Scientist: The target is thioredoxin from Candidatus Onthovivens merdipullorum: MLLHLEKGQNFKDLIKNGVVLVDFFATWCGPCKMLSPELEKLAEKRTDINVLKVDIDEFEEIAAEYNIRVVPTLILFKDGANLSVSTGFKPLPSLEKFVDTAF

The starting binder is: GQEEEEQRKIEEVLEQVRRRAREDREFLRQLLSYLESGDYEKALALMRKNGIDVSGVFPPEKEPSLKLVFKFYTQLYDLAKSLANQ

Modelled complex:
Amino acid sequence: MLLHLEKGQNFKDLIKNGVVLVDFFATWCGPCKMLSPELEKLAEKRTDINVLKVDIDEFEEIAAEYNIRVVPTLILFKDGANLSVSTGFKPLPSLEKFVDTAF
Amino acid sequence: GQEEEEQRKIEEVLEQVRRRAREDREFLRQLLSYLESGDYEKALALMRKNGIDVSGVFPPEKEPSLKLVFKFYTQLYDLAKSLANQ
Repeated sequence: MLLHLEKGQNFKDLIKNGVVLVDFFATWCGPCKMLSPELEKLAEKRTDINVLKVDIDEFEEIAAEYNIRVVPTLILFKDGANLSVSTGFKPLPSLEKFVDTAF
Repeated sequence: GQEEEEQRKIEEVLEQVRRRAREDREFLRQLLSYLESGDYEKALALMRKNGIDVSGVFPPEKEPSLKLVFKFYTQLYDLAKSLANQ
């Protein structure tokens, strides 16, 4: 399932259970726009993960907490634990390899 | 406008990075490694050590905005990645 973080939602609650792939993005970021349809395909293909999109301009404090300075940046969480970080664009096959490391 | 001035300052730093990377492939490798690991303090220090003037983006008397920092490092990463693939 693919969700955008909304104001009023608790980020920590959304990542605390299962495998969650977090996409830190910005609306002015070209590679982020290219990544978005790849993430949609991933979320459609993989029912064993959730994809959470976080706009760094709307959630600056979360981006700062995780030391995000480049968009897009992907963080893979397993049961609330940060497993790995990926910087830059990834096509669907690379996204699948990346999330498979949580299993 | 002001966004164009910020972009010009970013591009001045990136041009210096491109020139230095042409001269020293180890500089490029180290820079990309720090950016991929999220070690932005070391990336910045490496650029300064290599004679790159970053003051247009990181002036000594002011903190740059988070948006400017994001734009700079994102473009820097894209450049470094592109150069490494040549």

Colleague: Every structure and binding outcome here is predicted, not measured.

Scientist: The first step is F70Y with Y77E. Binder Phe70 packs against target Trp28, Ile56, Ala63 and Ile68 through Val71. Binder Tyr77 touches target Val70 and Thr87, hydrogen-bonding to the latter's backbone. Should I worry about binding?

Colleague: Yes, it is predicted to worsen sharply, with no reliable pose. An added hydroxyl may crowd a largely nonpolar patch, or glutamate may poorly replace a ring. The starting design remains the current lead.

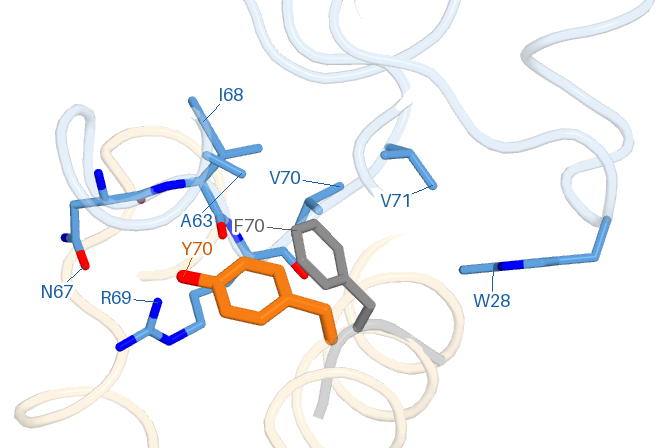
F70Y laid onto the earlier pose near target Trp28 and Ile68 through Val71, with the old side chain gray, the new orange and target residues blue. These views use one predicted model apiece and draw its polar contacts as dashes; the text counts only contacts that most of the models share.

Scientist: L66K replaces a leucine touching target Glu60, and F70H changes that same phenylalanine. Would this variant outcompete the current lead?

Colleague: No, it is predicted to lose badly, and cannot be placed confidently. Both swaps trade hydrophobic side chains for polar ones, which may weaken packing.

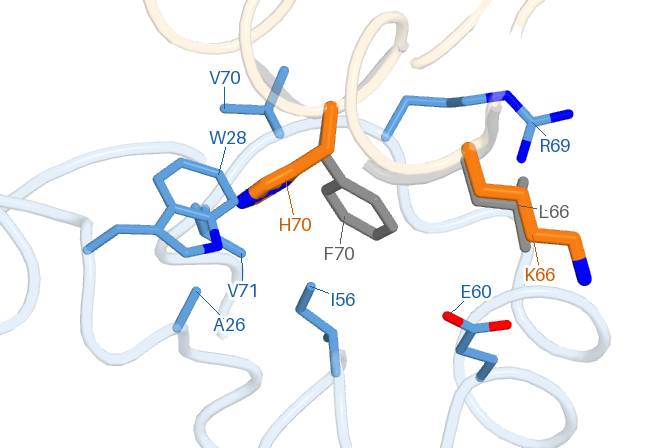
L66K and F70H laid onto the earlier pose near target Trp28, Ile56 and Glu60.

Scientist: Binder Lys71 rests on target Trp28, and binder Tyr73 on target Arg69. Would you expect K71E with Y73N to help engagement?

Colleague: No, it should hinder it greatly; no convincing complex emerges. Each original contact can pair a positive charge with an aromatic ring, and these swaps remove both possibilities.

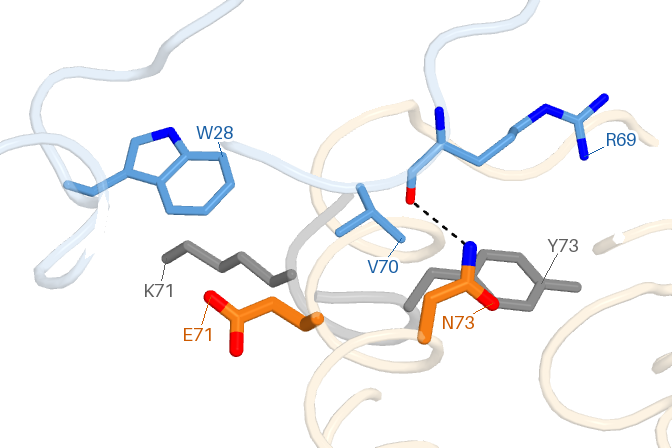
K71E and Y73N with target Trp28, Arg69 and Val70.

Scientist: Q2E changes a glutamine with no steady target contact, and L66F the leucine against target Glu60. Tighter or looser?

Colleague: Tighter, as modelled, so this becomes the current lead. Binder Phe66 reaches target Ile56 and Ala63 as well as Glu60, and binder Tyr40 gains target Asn67. The ring's broader coverage is the likelier cause, since binder Glu2 makes no steady contact, though neither swap is isolated.

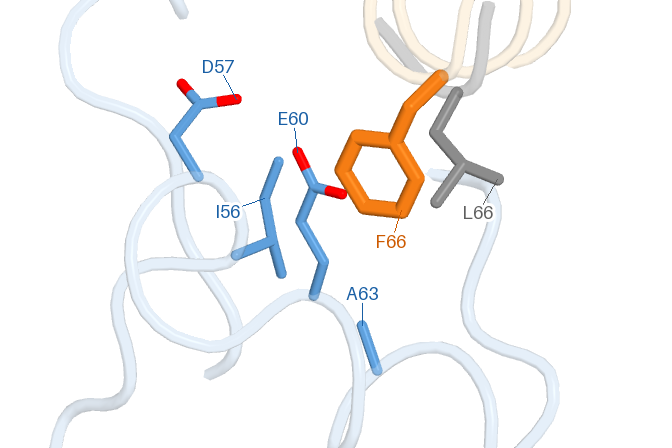
L66F with target Ile56, Glu60 and Ala63.

Scientist: Binder Lys71 still touches target Trp28, while binder Tyr77 covers target Val70, Thr87 and Gly88. Would K71R with Y77K raise or lower binding?

Colleague: Lower it steeply, by prediction, leaving no trustworthy pose. Arginine preserves the charge, so I suspect the lost tyrosine ring and hydroxyl, but cannot separate the effects.

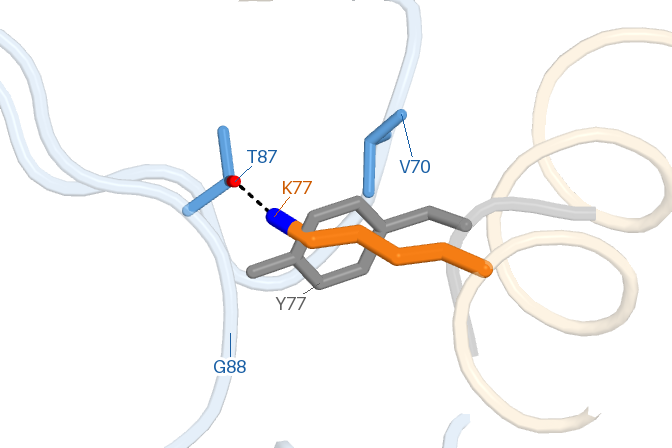
Y77K with target Val70, Thr87 and Gly88.

Scientist: F66K and Y77N remove the ring on target Ile56, Glu60 and Ala63 and the ring beside target Thr87. Could that wreck binding?

Colleague: Yes, predicted binding falls drastically, with no dependable placement. Neither lysine nor asparagine offers a broad aromatic face, which may cost packing at both sites.

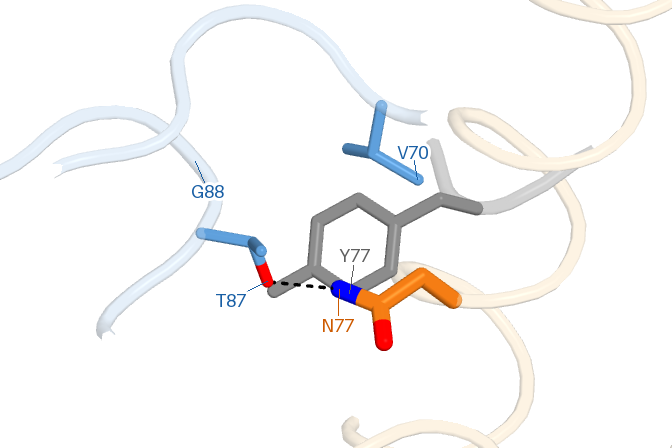
Y77N with target Val70, Thr87 and Gly88.

Scientist: Binder Lys42, in the third helix, has no steady target contact. Would K42A beat the current lead?

Colleague: Plausibly not; they look evenly matched in the predictions. Binder Ala42 has no steady contact either, and binder Tyr40 loses target Asn67 at little apparent cost. Lysine stays.

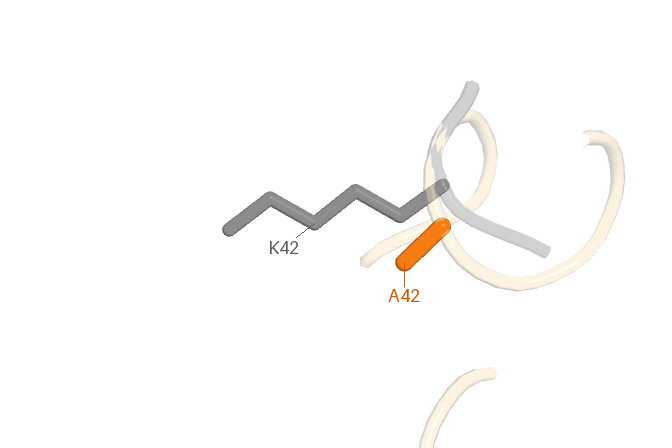
K42A, with no target residue close enough to be drawn.

Scientist: Would F66S alone help, replacing the ring against target Ile56, Glu60 and Ala63?

Colleague: No, it should hinder engagement severely, and the pose becomes uncertain. This isolates binder position 66: serine is probably too small and polar to cover that patch.

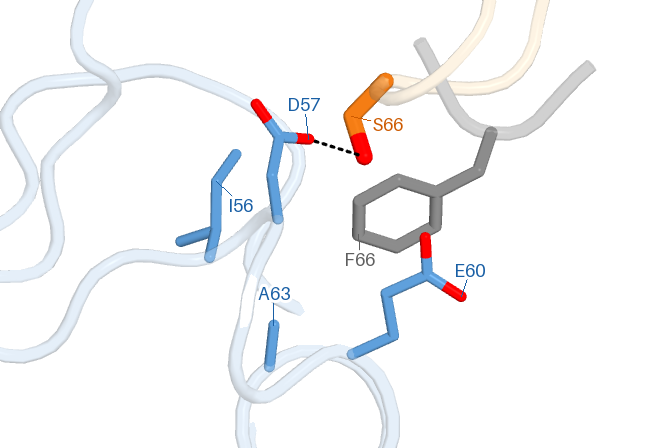
F66S with target Ile56, Glu60 and Ala63.

Scientist: Next is M47L with V69I. Binder Met47 has no steady target contact, and binder Val69 only grazes target Arg69. Tighter or looser?

Colleague: Predicted tighter, and both swaps join the current lead. Binder Ile69 now packs against target Arg69, perhaps because its extra carbon closes a gap. Binder Leu47 makes no steady target contact, but could contribute through the fold.

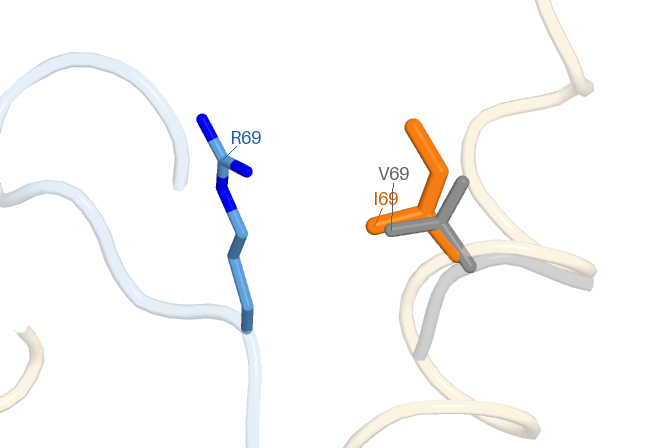
V69I with target Arg69.

Scientist: On this background, binder Phe66 still meets target Ile56, Glu60 and Ala63. Would F66S now raise or lower binding?

Colleague: Lower it greatly, the predictions say, again without a credible pose. The added packing at binder position 69 apparently cannot replace the ring.

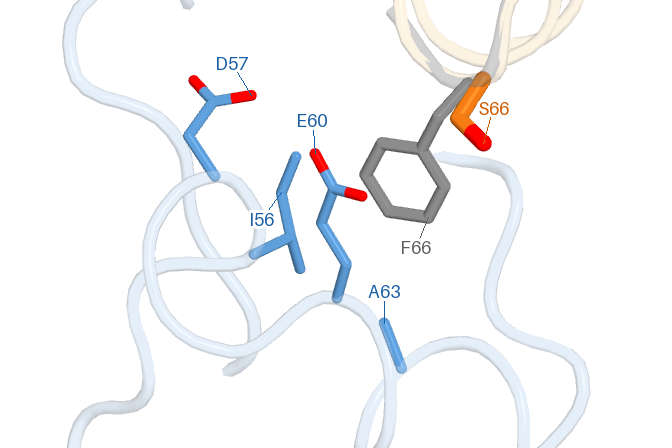
F66S laid onto the earlier pose near target Ile56, Glu60 and Ala63.

Scientist: F70T replaces the ring touching target Trp28, Ile56, Ala63 and Ile68 through Val71. Should that worry me?

Colleague: No, it should greatly enhance predicted binding, making this the current lead. Binder Thr70 keeps only target Trp28, Ile56 and Arg69. Binder Thr74 gains target Trp28, while binder Gly38 loses a backbone hydrogen bond to target Asn67. Contacts alone don't explain the gain; perhaps a compact residue lets the fourth helix sit more comfortably.

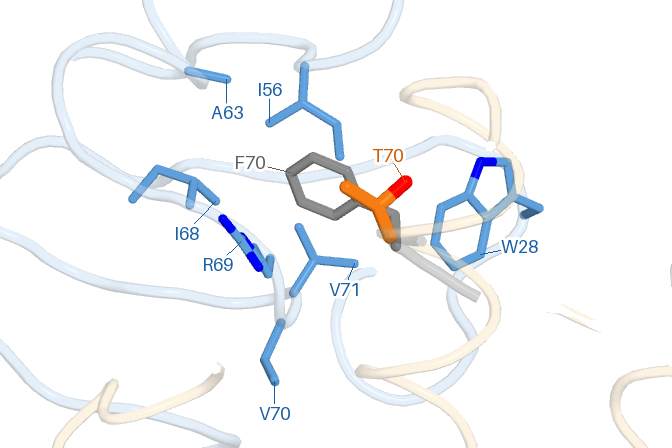
F70T with target Trp28, Ile56, Ala63 and Ile68 through Val71.

Scientist: Would F66V with K71E outcompete it? They replace the ring on target Ile56, Glu60 and Ala63 and the lysine on target Trp28.

Colleague: No, it is predicted to lose heavily, and it docks differently. Binder Val66 meets target Ile56 and Arg69 through Val71, while binder Glu71 has no steady contact. The old residues may together hold the helix in position.

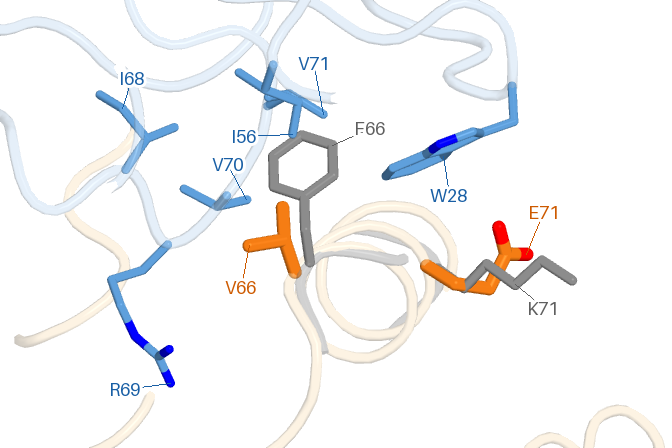
F66V and K71E, with the old binder laid onto the new pose, near target Trp28, Ile56 and Arg69 through Val71.

Scientist: Binder Glu36 makes a backbone hydrogen bond with target Thr87, and binder Lys71 lies against target Trp28. Would you expect E36Q with K71M to help?

Colleague: No, it should hinder engagement, though less drastically. Binder Met71 still packs on the tryptophan, but binder Gln36 scarcely reaches the threonine. The lost hydrogen bond or lysine's missing charge could be responsible.

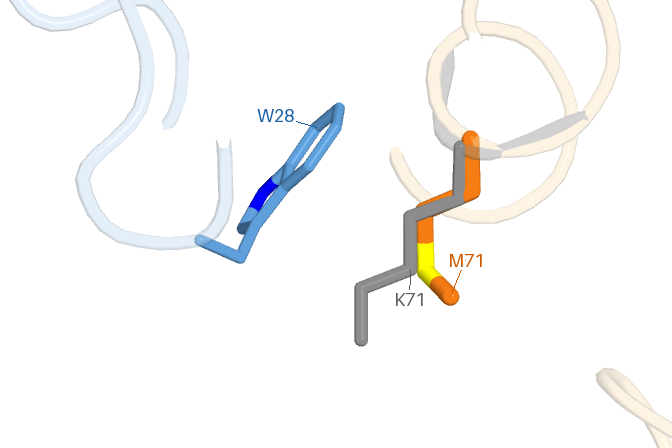
K71M with target Trp28.

Scientist: Y40E changes the tyrosine on target Asn67, Arg69 and Val70, while K71A shortens the lysine on target Trp28. Tighter or looser?

Colleague: Much looser, as computed. Binder Glu40 forms a salt bridge with target Arg69 but loses the tyrosine's other partners, and binder Ala71 just brushes the tryptophan. Binder Glu36 also loses its bond to target Thr87, and binder Tyr77 leaves target Gly88. The salt bridge seemingly cannot repay those losses.

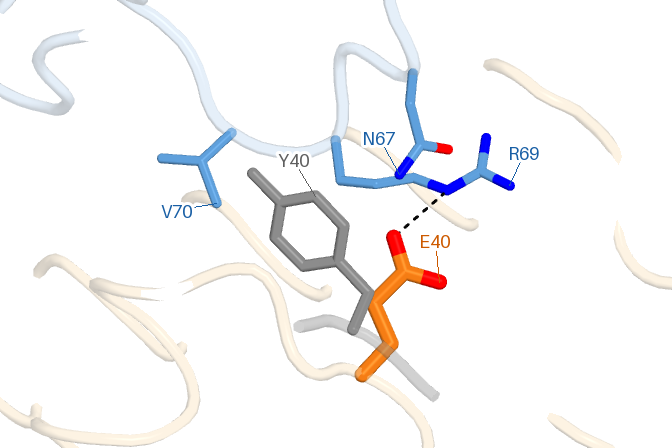
Y40E with target Asn67, Arg69 and Val70.

Scientist: Binder Thr70 touches target Trp28, Ile56 and Arg69. Would T70R raise or lower binding?

Colleague: Lower it sharply, most likely, with no reliable predicted pose. Arginine probably forces a long, charged side chain into a snug, largely nonpolar site beside the target's own arginine.

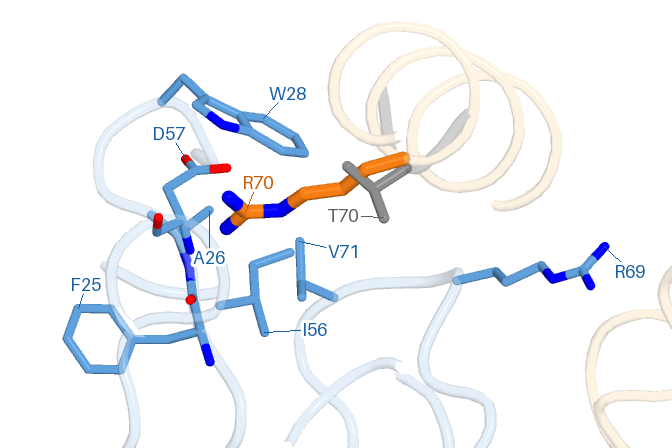
T70R laid onto the earlier pose near target Trp28, Ile56 and Arg69.

Scientist: Might F66R wreck binding, replacing the ring against target Ile56, Glu60 and Ala63?

Colleague: Binding is predicted to worsen, though it doesn't collapse. Binder Arg66 forms a salt bridge with target Glu60 but gives up the ring's packing. Nonpolar coverage seems worth more here than pairing charges.

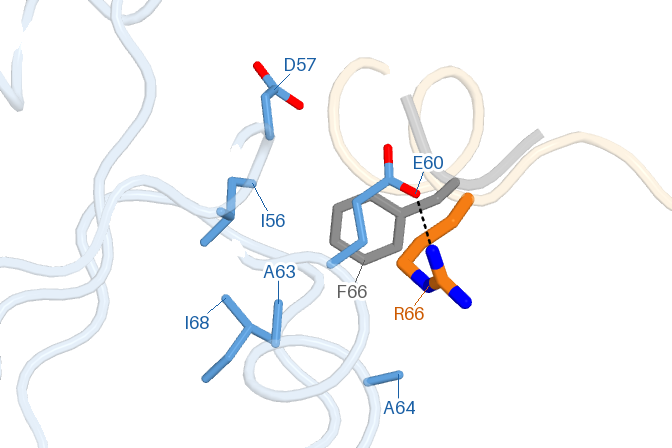
F66R with target Ile56, Glu60 and Ala63.

Scientist: Which design is best overall?

Colleague: The one carrying Q2E, M47L, L66F, V69I and F70T, predicted to bind far better than the start, with a confidently modelled interface: GEEEEEQRKIEEVLEQVRRRAREDREFLRQLLSYLESGDYEKALALLRKNGIDVSGVFPPEKEPSFKLITKFYTQLYDLAKSLANQ

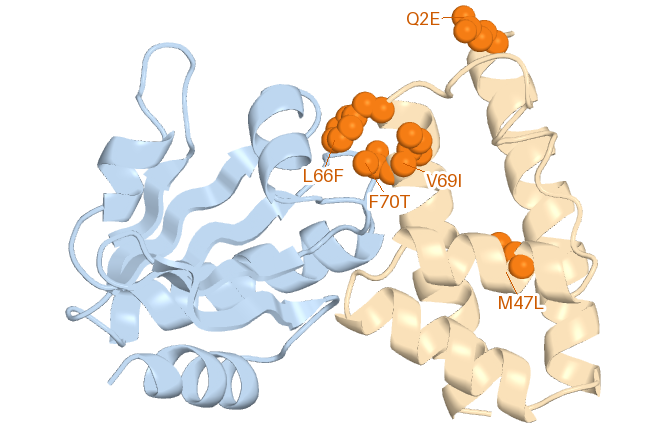
The final complex, with the target pale blue, the binder pale orange and side chains that differ from the start as orange spheres.

Scientist: So what does this target want from a binder?

Colleague: The predictions favor close packing along the binder's fourth helix. They prefer phenylalanine at 66 over target Ile56, Glu60 and Ala63, and compact threonine at 70 by target Trp28 and Ile56. Binder Ile69, Tyr73 and Tyr40 pack around target Arg69, and binder Lys71 lies on target Trp28. Binder Thr74 and Tyr77 hydrogen-bond to the backbone of target Val71 and Thr87, respectively, with binder Glu36 also bonding to that threonine.

The clearest things to avoid are serine or arginine at binder position 66 and arginine at 70. Keeping Lys71 and the interface tyrosines also looks wise, although that evidence comes only from paired swaps. Neither design that trades a ring for a salt bridge is predicted to gain from it.